# Editing an antibody Fv against a methyltransferase DNA binding domain-containing protein

The target was the methylated-DNA-[protein]-cysteine S-methyltransferase DNA binding domain-containing protein from Bacteria candidate phyla.

Target sequence: MNFYAQVYKITKKIPPGKVSTYGQIASLISSPRAAIMVGWALHLTKPQDKVPWQRVINSKGMISTTCLDHPKEQQAFLLRQEKVKVNEIDGNYFIDLTKYLWWPRA

Starting Fv, with heavy (HC) and light (LC) chains each numbered sequentially: VH: QVQLQESGPGLVKPSETLSLTCSVSGGFSIVLVDTWIRQPPGKGLEWVGYILYGVGAAYNPSLKSRITISVAPSKNHFSLELTSMTAADTAVYYCARLEWDSDEQTVYWGQGTLVTVSS VL: DIVMTQSPVSLPVTPGEPASISCNSSQSAIASNGENALDWYLQKPGQSPKLMIYLASDRAFGVPDRFSGSGSGTDFTLKISRVEAEDVGVYYCMQSASGRFTFGPGTRVDIK

Predicted starting complex, target first:
């Protein structure tokens, strides 16, 4: 299974109301230095793929997408629909990783 | 050792479609980005696009409607089609493969192939 | 549209002395994952480009430690602590933060 298929598979395992980081997903695929490629794969998701791209944020707990098809405001909206507390400070969106970070089981 | 080689026509008539193939031999990595980059004579590098196998492609917005990039199921070659060629598309075309492993990024480049657009 | 700029355009160097090349991006090169998605390539005369630095500061395999990269956000620097004759060529920065690649215009390094 190629890396990008594994990104989508792992992202689909994130429960509603939880988040993961790009680095966590890359590490679960045994490619911890490939976190930027996780971001690129998620930028290309389409609605029919049913990949919960909104559940992936950076390691600072920040919504930081740079993708026009997956804008920060939409990510914040989708996470709030999942009952995730998304705080807005000076136009930046933050999530408390101590509360919302997913712990995948082996 | 991973090696990349571009193949395709060196001369293309205006309005026709350029079709290039990059053949890849050696090496293996689970994280691959297959990329096309061009360089007009005497000028700088310009990204054309890349493909993430099994996911999709990203294209330079200035060329987007004219580009198709695809990858063979075996991942031993990938291709570029660029439609409606003009003199502005004359360039050396490079293929490149970005690979990531657990510790580092590596980029392998083909030697480049000159494509000239003239009648 | 992301605009990349580099300075200087041309950099004549004396072997054994340091060199410094600047790169500026019109938008932040910080990718979604929080890393600086800024790479440096060297194209030696008559050759294909070669990756030198990735993620702003990580040296690619086989790149001598006289090459170092620094910077964050929009402003980046490549330094060569002691230039050697083999270091001549055109240096390009490239951002990939937006899921698209944008090259800088290049800095030509020549022995004077």
């Amino acid at each position: 299974m190629n890396f990008y298929a594994q990104v989508y598979k792992i992202t689909k395992k994130i429960p509603p109301g939880k988040v993961s980081t790009y680095g966590q997903i890359a590490s679960l695929i045994s490619s911890p230095r490939a976190a930027i490629m996780v971001g690129w794969a998620l930028h290309l998701t389409k609605p029919q793929d049913k990949v919960p791209w909104q559940r992936v944020i950076n390691s600072k707990g920040m919504i930081s997408t740079t993708c026009l098809d997956h804008p920060k405001e939409q990510q914040a909206f989708l996470l709030r629909q999942e009952k995730v507390k998304v705080n807005e400070i000076d136009g930046n969106y933050f999530i408390d990783l101590t509360k919302y970070l997913w712990w995948p089981r082996a | 050792q991973v090696q990349l080689q571009e193949s395709g026509p060196g001369l293309v008539k205006p309005s026709e479609t350029l079709s290039l193939t990059c053949s890849v031999s050696g090496g293996f990595s689970i994280v691959l980005v297959d990329t096309w980059i061009r360089q007009p004579p005497g000028k700088g590098l310009e990204w054309v696009g890349y493909i993430l196998y099994g996911v999709g492609a990203a294209y330079n917005p200035s060329l987007k409607s004219r580009i198709t990039i695809s990858v063979a199921p075996s991942k031993n070659h990938f291709s570029l089609e660029l439609t409606s060629m003009t003199a502005a598309d004359t360039a050396v075309y490079y293929c490149a493969r970005l690979e990531w492993d657990s510790d580092e990024q590596t980029v392998y480049w083909g030697q480049g192939t000159l494509v000239t657009v003239s009648s | 549209d992301i605009v990349m700029t580099q300075s200087p355009v041309s950099l004549p160097v004396t072997p054994g002395e340091p060199a410094s090349i600047s790169c500026n991006s019109s938008q932040s090169a910080i990718a979604s994952n929080g890393e600086n998605a800024l790479d440096w390539y060297l194209q030696k005369p008559g050759q294909s480009p070669k990756l030198m630095i990735y993620l702003a500061s990580d040296r690619a395999f086989g790149v001598p430690d006289r090459f170092s990269g620094s910077g964050s956000g929009t402003d980046f620097t490549l330094k060569i602590s002691r230039v050697e004759a083999e270091d001549v060529g055109v240096y390009y920065c490239m951002q990939s933060a937006s899921g698209r690649f944008t090259f800088g215009p290049g800095t030509r390094v020549d022995i004077k």

All structures were predicted, and the binding outcomes were computed from their interfaces rather than measured.

## Round 1: HC I30N and HC G54S

Together, HC I30N and HC G54S were predicted to improve binding over the starting design, and the variant became the incumbent. HC G54 had only grazed target N2, whereas serine hydrogen-bonded to it, although the backbone hydrogen bond from HC Y53 to that residue was lost. HC N30, like the isoleucine before it, only skimmed the surface near target F3 and S31. Polar side chains plausibly suited this edge of the site, but neither edit was tested alone.

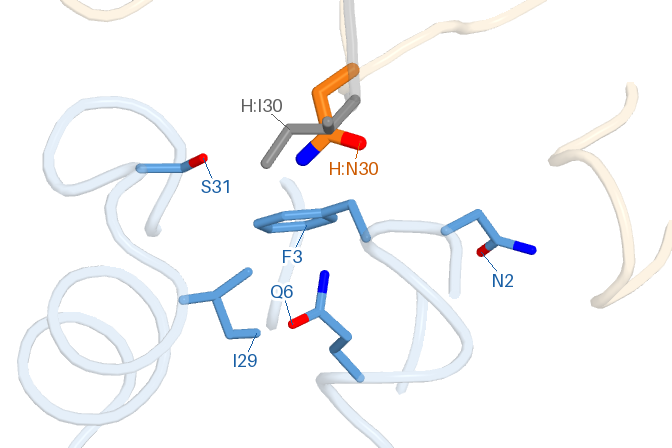
HC I30N near target N2, F3, Q6 and S31, with the old side chain in gray, the new one in orange and target residues in blue. Each close-up shows one of several predicted models, with close polar atoms joined by dashes; the text counts only contacts that most of the models share.

## Round 2: HC V31W, HC W100K and LC I30K

The variant carrying HC V31W, HC W100K and LC I30K scored below the incumbent and was dropped. HC V31 had rested against target F3 and M37, but tryptophan found no stable contact. At HC 100, lysine gave up target I36 and M37 and lay against R33 and A34, while LC 30 stayed peripheral. Lost hydrophobic packing and a positive charge beside an arginine may both have contributed.

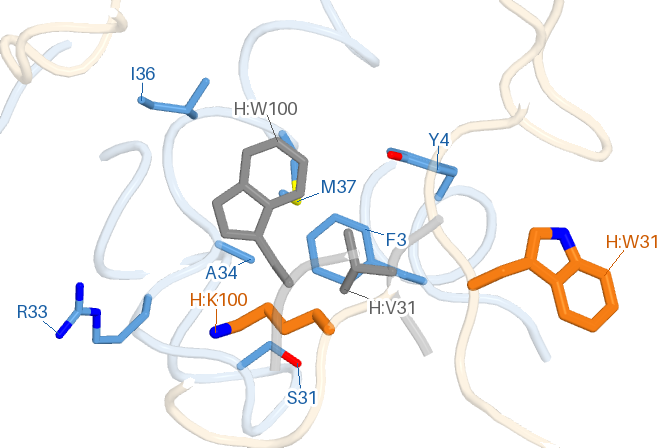
HC W100K and HC V31W with target F3, R33, A34, I36 and M37.

## Round 3: LC A31R

Predicted affinity was far lower with LC A31R, which was discarded. This CDR-L1 alanine had packed against target I36. The variant could not be placed reliably on the target, so its contacts were unknown. A long, charged side chain probably fitted poorly where a methyl group had met a hydrophobic surface.

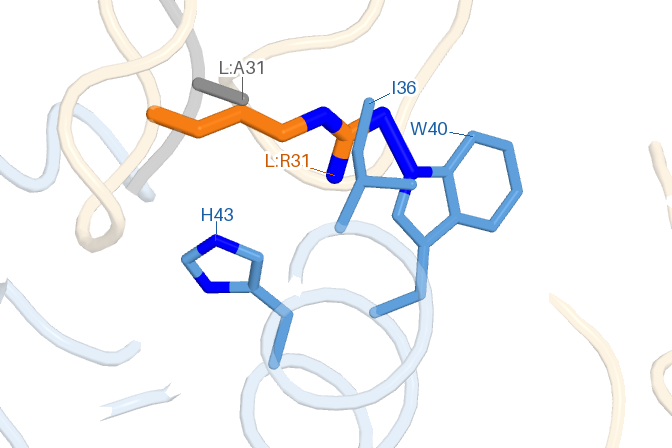
LC A31R with target I36, W40 and H43.

## Round 4: HC L52Y, HC V55Y and LC S98K

With HC L52Y, HC V55Y and LC S98K, the Fv was much less likely to bind, by the model, and the incumbent stood. HC L52 and HC V55 in CDR-H2 had together covered target Y4, Y8, W40 and L44, whereas LC S98 had only brushed target H43 and T66. No trustworthy binding arrangement emerged. Two tyrosines may have overfilled the hydrophobic patch, though the lysine could also have mattered.

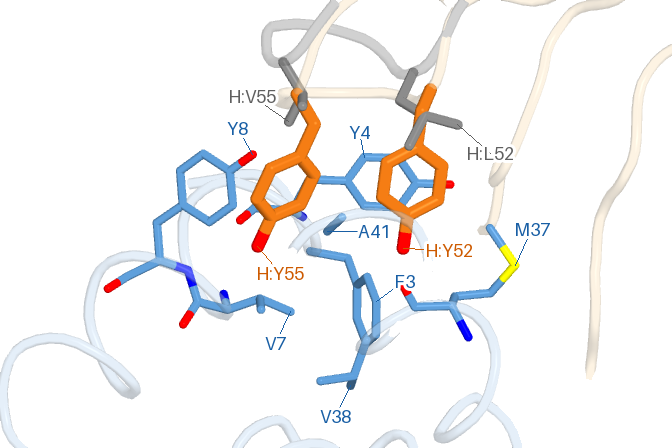
HC L52Y and HC V55Y, laid onto the earlier design's pose, with target Y4, Y8, M37 and A41.

## Round 5: LC N33S

The single edit LC N33S scored above the incumbent and was carried forward. Asparagine had contacted target Y22, A35 and I36; serine retained Y22 and A35 but no longer reached I36. Elsewhere, HC D103 gained a backbone hydrogen bond to target R33. The shorter side chain may have let CDR-L1 settle more comfortably against the helix, despite covering less of it.

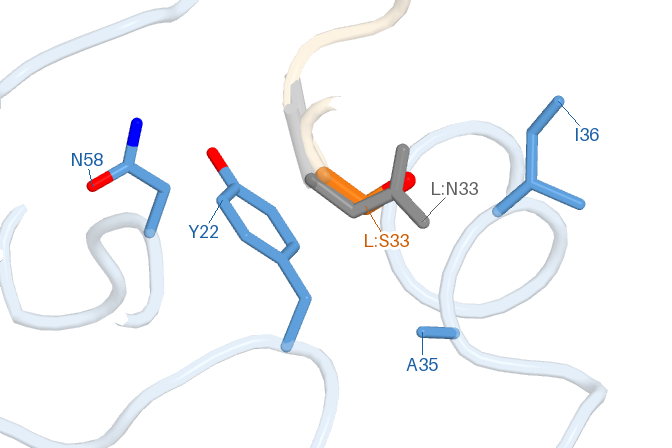
LC N33S with target Y22, A35, I36 and N58.

## Round 6: HC V33I and LC D58K

Pairing HC V33I with LC D58K was predicted to impair binding, and neither was kept. Isoleucine met target M37 and W40 just as valine had. LC D58 had formed a salt bridge with target R33, whereas lysine made no lasting contact, and HC D103 took over the bridge while losing its backbone hydrogen bond. The charge reversal seemed the likelier cause, although it was not isolated.

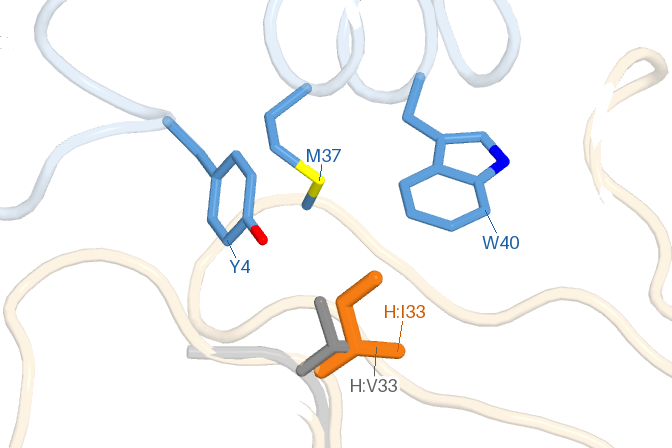
HC V33I with target Y4, M37 and W40.

## Round 7: HC V55L and HC W100F

HC V55L with HC W100F gave lower predicted affinity, leaving the incumbent in place. Leucine still lay against target Y4 and Y8 but exchanged L44 for A41. Phenylalanine kept tryptophan's contact with target M37 and lost that with I36. Both edits preserved hydrophobic character, so a change in shape at either site might explain the result.

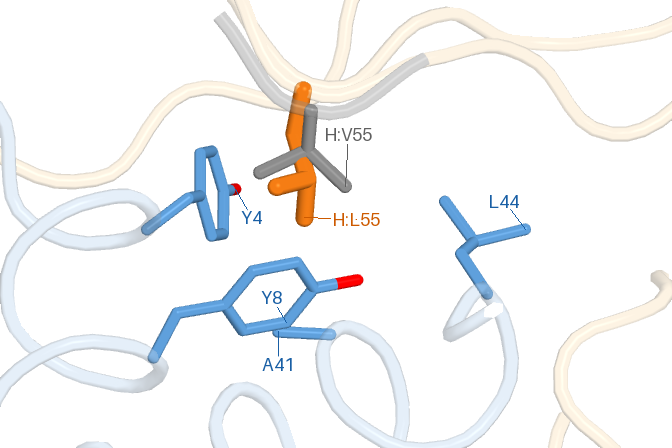
HC V55L with target Y4, Y8, A41 and L44.

## Round 8: LC S33M

LC S33M scored far below the incumbent and was rejected. Methionine kept serine's contacts with target Y22 and A35 and also reached I36, as the original asparagine had. Both longer residues thus fared worse than serine while touching more of the target, which suggested that space here was tight.

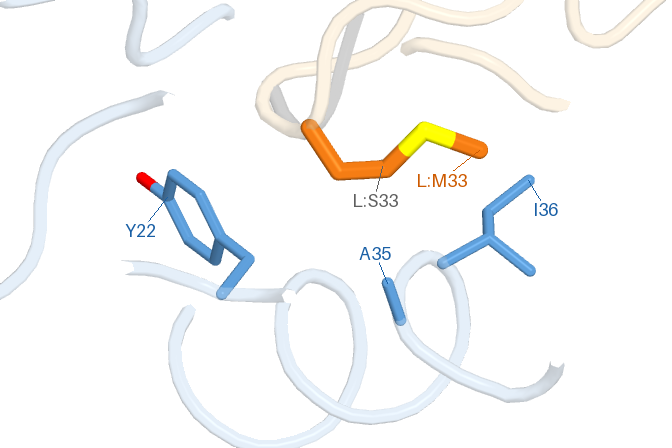
LC S33M with target Y22, A35 and I36.

## Round 9: HC Y50H, LC A31M and LC S96T

The combination of HC Y50H, LC A31M and LC S96T was predicted to impair binding severely and was set aside. In the incumbent, LC A31 met target I36, LC S96 packed against target W40 and made a backbone hydrogen bond to it, and HC Y50 lay at that tryptophan's fringe. The variant's placement was too uncertain to assign contacts. Added bulk at LC 31 would be consistent with round 3, but the other edits could not be excluded.

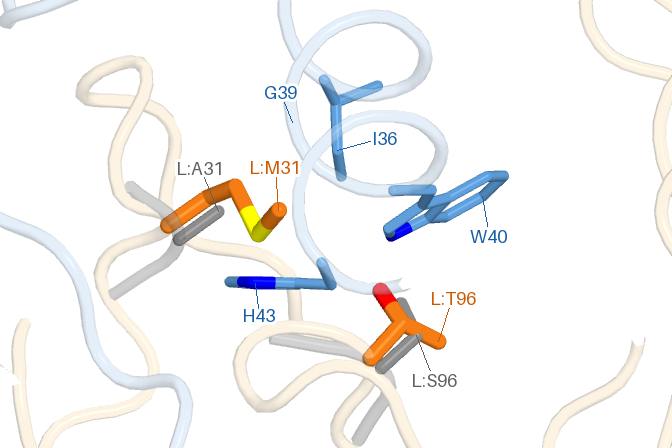
LC A31M and LC S96T with target I36, G39, W40 and H43.

## Round 10: HC W100F, HC Q105Y and LC S98T

HC W100F, HC Q105Y and LC S98T made the Fv more likely to bind, by the model, and all three entered the incumbent. In CDR-H3, tyrosine reached target M37 where glutamine had made no stable contact, and phenylalanine covered target R33, A34 and M37 in place of I36 and M37. LC T98 turned a glancing approach to target H43 into a backbone hydrogen bond, and HC L52 gained target A41.

Aromatic rings pack well against methionine, which may have helped. Because HC W100F had also appeared in the lower-scoring variant of round 7, the accompanying edits probably made the difference.

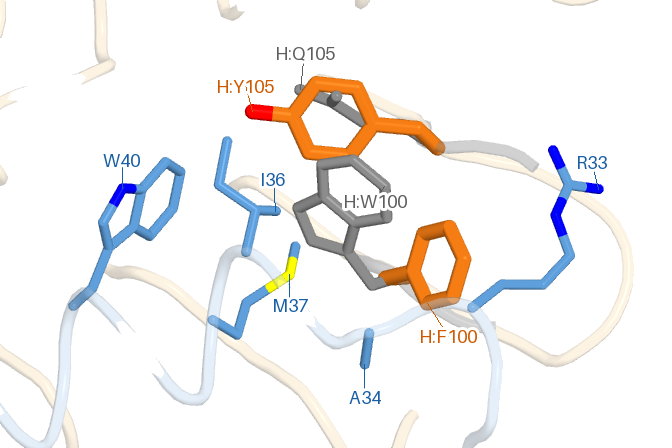
HC W100F and HC Q105Y with target R33, A34, I36 and M37.

## Round 11: HC L32Y, HC Y53P and LC S32A

Predicted affinity was higher after HC L32Y, HC Y53P and LC S32A, and this variant replaced the incumbent. HC Y53 had leaned on target N2; proline made a backbone hydrogen bond to it and packed against target Y4. HC 32 kept its backbone hydrogen bond to target Y4. LC A32 retained packing with target Y22 and a backbone hydrogen bond to S64, but lost serine's hydrogen bonds to H43 and the T66 backbone. Proline may have steadied CDR-H2 enough to offset those losses, though no edit could be credited separately.

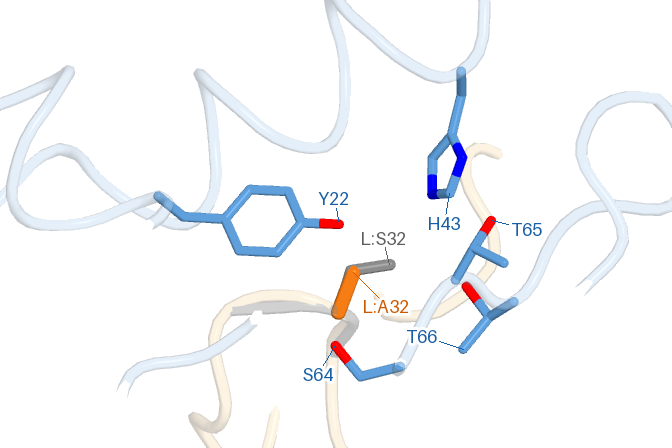
LC S32A with target Y22, H43, S64 and T66.

## Round 12: HC Y32P, HC L52W and HC F100W

A variant with HC Y32P, HC L52W and HC F100W scored far below the incumbent and went no further. Proline, which lacks a backbone amide hydrogen, lost the bond from HC 32 to target Y4. HC W52 spread onto target F3 and M37 but left L44, and HC W100 lost target A34. The contacts of HC V33 with target W40, HC P53 with target Y4 and HC S54 with target N2 also disappeared, suggesting that added bulk or the altered backbone had displaced both CDR-H1 and CDR-H2.

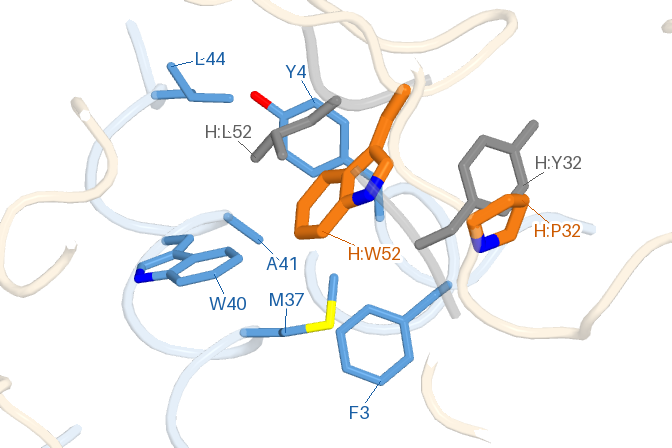
HC L52W and HC Y32P with target F3, Y4, M37, W40 and L44.

## Round 13: HC Y50Q and LC S33A

HC Y50Q and LC S33A left predicted affinity about the same, so the incumbent was retained. Alanine met target Y22 and A35 as serine had, suggesting that small size mattered more than the hydroxyl. Glutamine lost the faint contacts of HC Y50 with target W40 and L44. LC E35 gained packing and a hydrogen bond at target I36, perhaps balancing packing lost between HC V55 and target L44 and between LC S96 and target W40.

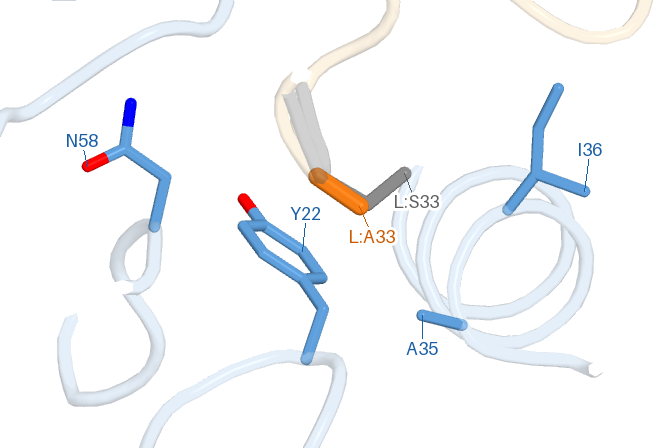
LC S33A with target Y22, A35, I36 and N58.

## Round 14: HC N30I and HC P53Y

The reversions HC N30I and HC P53Y were predicted to impair binding sharply and were not adopted. HC N30 had come to rest against target N2, but isoleucine held no contact. Tyrosine kept the backbone hydrogen bond to target N2 without proline's packing against Y4. HC Y32 also lost its bond to target Y4, and HC L52 lost target W40 and A41. One or both incumbent residues may therefore have helped position their neighbours.

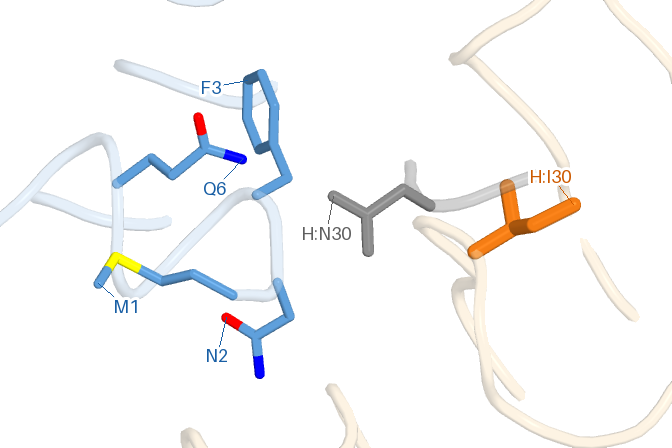
HC N30I with target M1, N2, F3 and Q6.

## Round 15: HC P53Y, LC S33N and LC A97G

By the model, HC P53Y, LC S33N and LC A97G made binding far less likely, and the incumbent remained. HC 53 again lost target Y4, LC N33 again extended to target I36, and HC Y105 left target M37. Glycine preserved the backbone hydrogen bond from LC 97 to target T66. The result agreed with preferences for proline at HC 53 and a small residue at LC 33, without separating them.

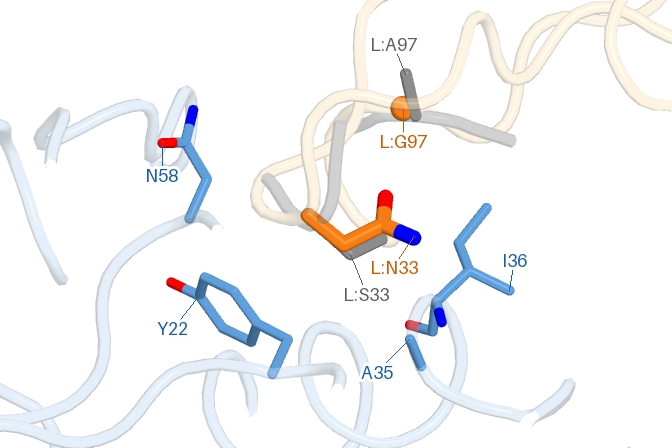
LC S33N and LC A97G, shown with target Y22, A35, I36 and N58.

## Round 16: HC V31L, HC Y50R and LC S96L

Introducing HC V31L, HC Y50R and LC S96L gave much lower predicted affinity, and the variant was dropped. Both leucines kept their predecessors' partners: target F3 and M37 for HC 31, and target W40 for LC 96. HC R50 only grazed target L44. Elsewhere, HC L52 lost target A41 and HC Y105 lost target M37, while LC A97 gained a backbone hydrogen bond to target W40. These modest shifts did not explain so large a decline.

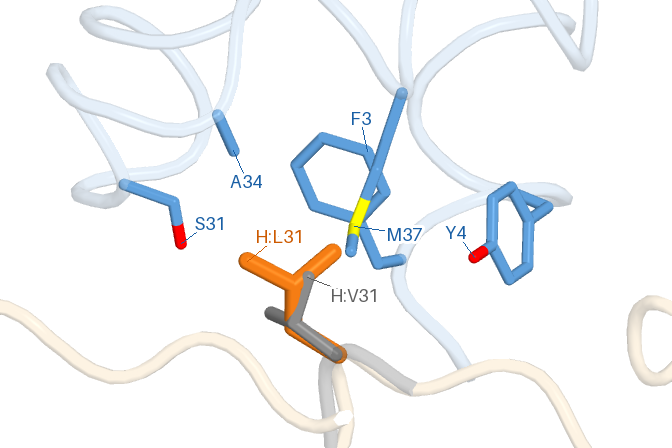
HC V31L with target F3, Y4, A34 and M37.

## Round 17: HC A57V

HC A57V scored about level with the incumbent and was not carried forward. Both side chains only skirted target L44, although HC V55 lost its packing with that residue in the variant. The position appeared peripheral enough to tolerate a little more bulk.

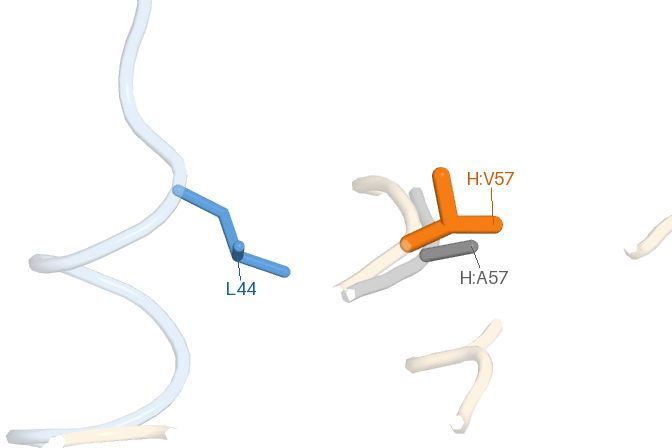
HC A57V with target L44.

## Round 18: HC F100S

Predicted binding was essentially unchanged by HC F100S, and the incumbent stood. Phenylalanine had covered target R33, A34 and M37; serine kept only M37, while HC Y105 gained a hydrogen bond to the backbone of target R33. The ring at HC 100 thus seemed dispensable in this background, possibly because the tyrosine compensated.

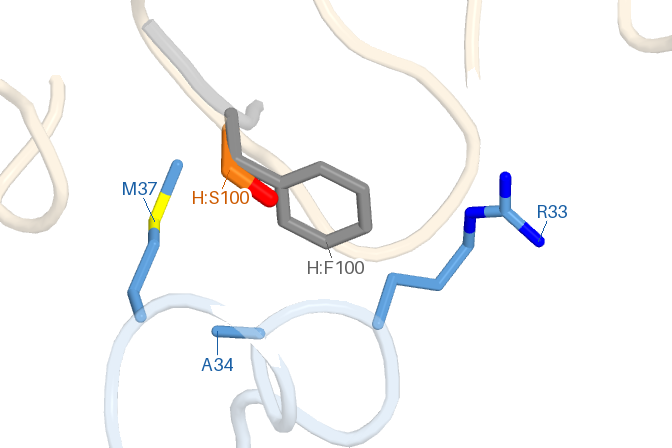
HC F100S with target R33, A34 and M37.

## Final design and the target's preferences

The best design overall came from round 11. It had a confidently predicted interface and scored far above the start, carrying HC I30N, L32Y, Y53P, G54S, W100F and Q105Y, together with LC S32A, N33S and S98T.

Final sequence: VH: QVQLQESGPGLVKPSETLSLTCSVSGGFSNVYVDTWIRQPPGKGLEWVGYILPSVGAAYNPSLKSRITISVAPSKNHFSLELTSMTAADTAVYYCARLEFDSDEYTVYWGQGTLVTVSS VL: DIVMTQSPVSLPVTPGEPASISCNSSQSAIAASGENALDWYLQKPGQSPKLMIYLASDRAFGVPDRFSGSGSGTDFTLKISRVEAEDVGVYYCMQSATGRFTFGPGTRVDIK

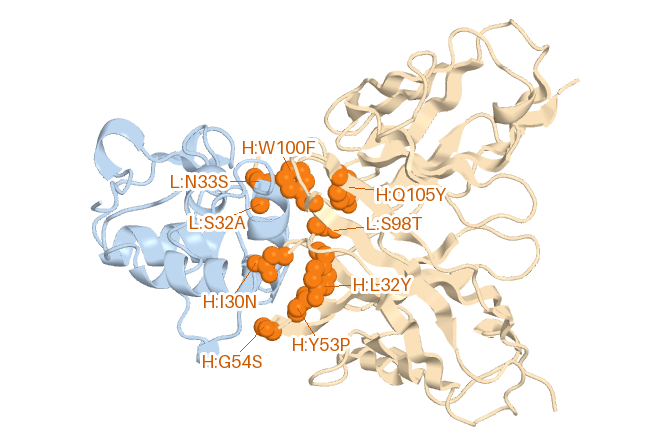
The final complex, with the target in pale blue, the binder in pale orange and side chains that differ from the start as orange spheres.

The predictions favored compact hydrophobic residues against the target's helices: HC V31 on target F3 and M37, HC V33 on target W40, and HC L52 and HC V55 across target Y4, Y8, W40, A41 and L44. Around target N2 and Y4, they favored polar HC N30 and HC S54, proline at HC 53, and a backbone hydrogen bond from HC 32. HC Y105 and HC F100 covered target M37, although serine served about as well at HC 100, and acidic HC D103 lay against target R33.

On the light chain, the models favored small residues at LC 31 to 33, facing target Y22, A35 and I36; single edits supported this at LC 31 and LC 33. LC S96 and LC F101 held target W40, while backbone hydrogen bonds joined LC A32 to target S64 and LC A97 to target T66.

The predictions argued most clearly against long side chains at LC 31 and LC 33. Less directly, because the edits came in groups, they disfavored enlarging HC 31, HC 52, HC 55 or LC 96, placing proline at HC 32, restoring tyrosine at HC 53, and putting lysine near target R33. Overall, they favored side chains that fitted the available space over larger ones that reached more of the target.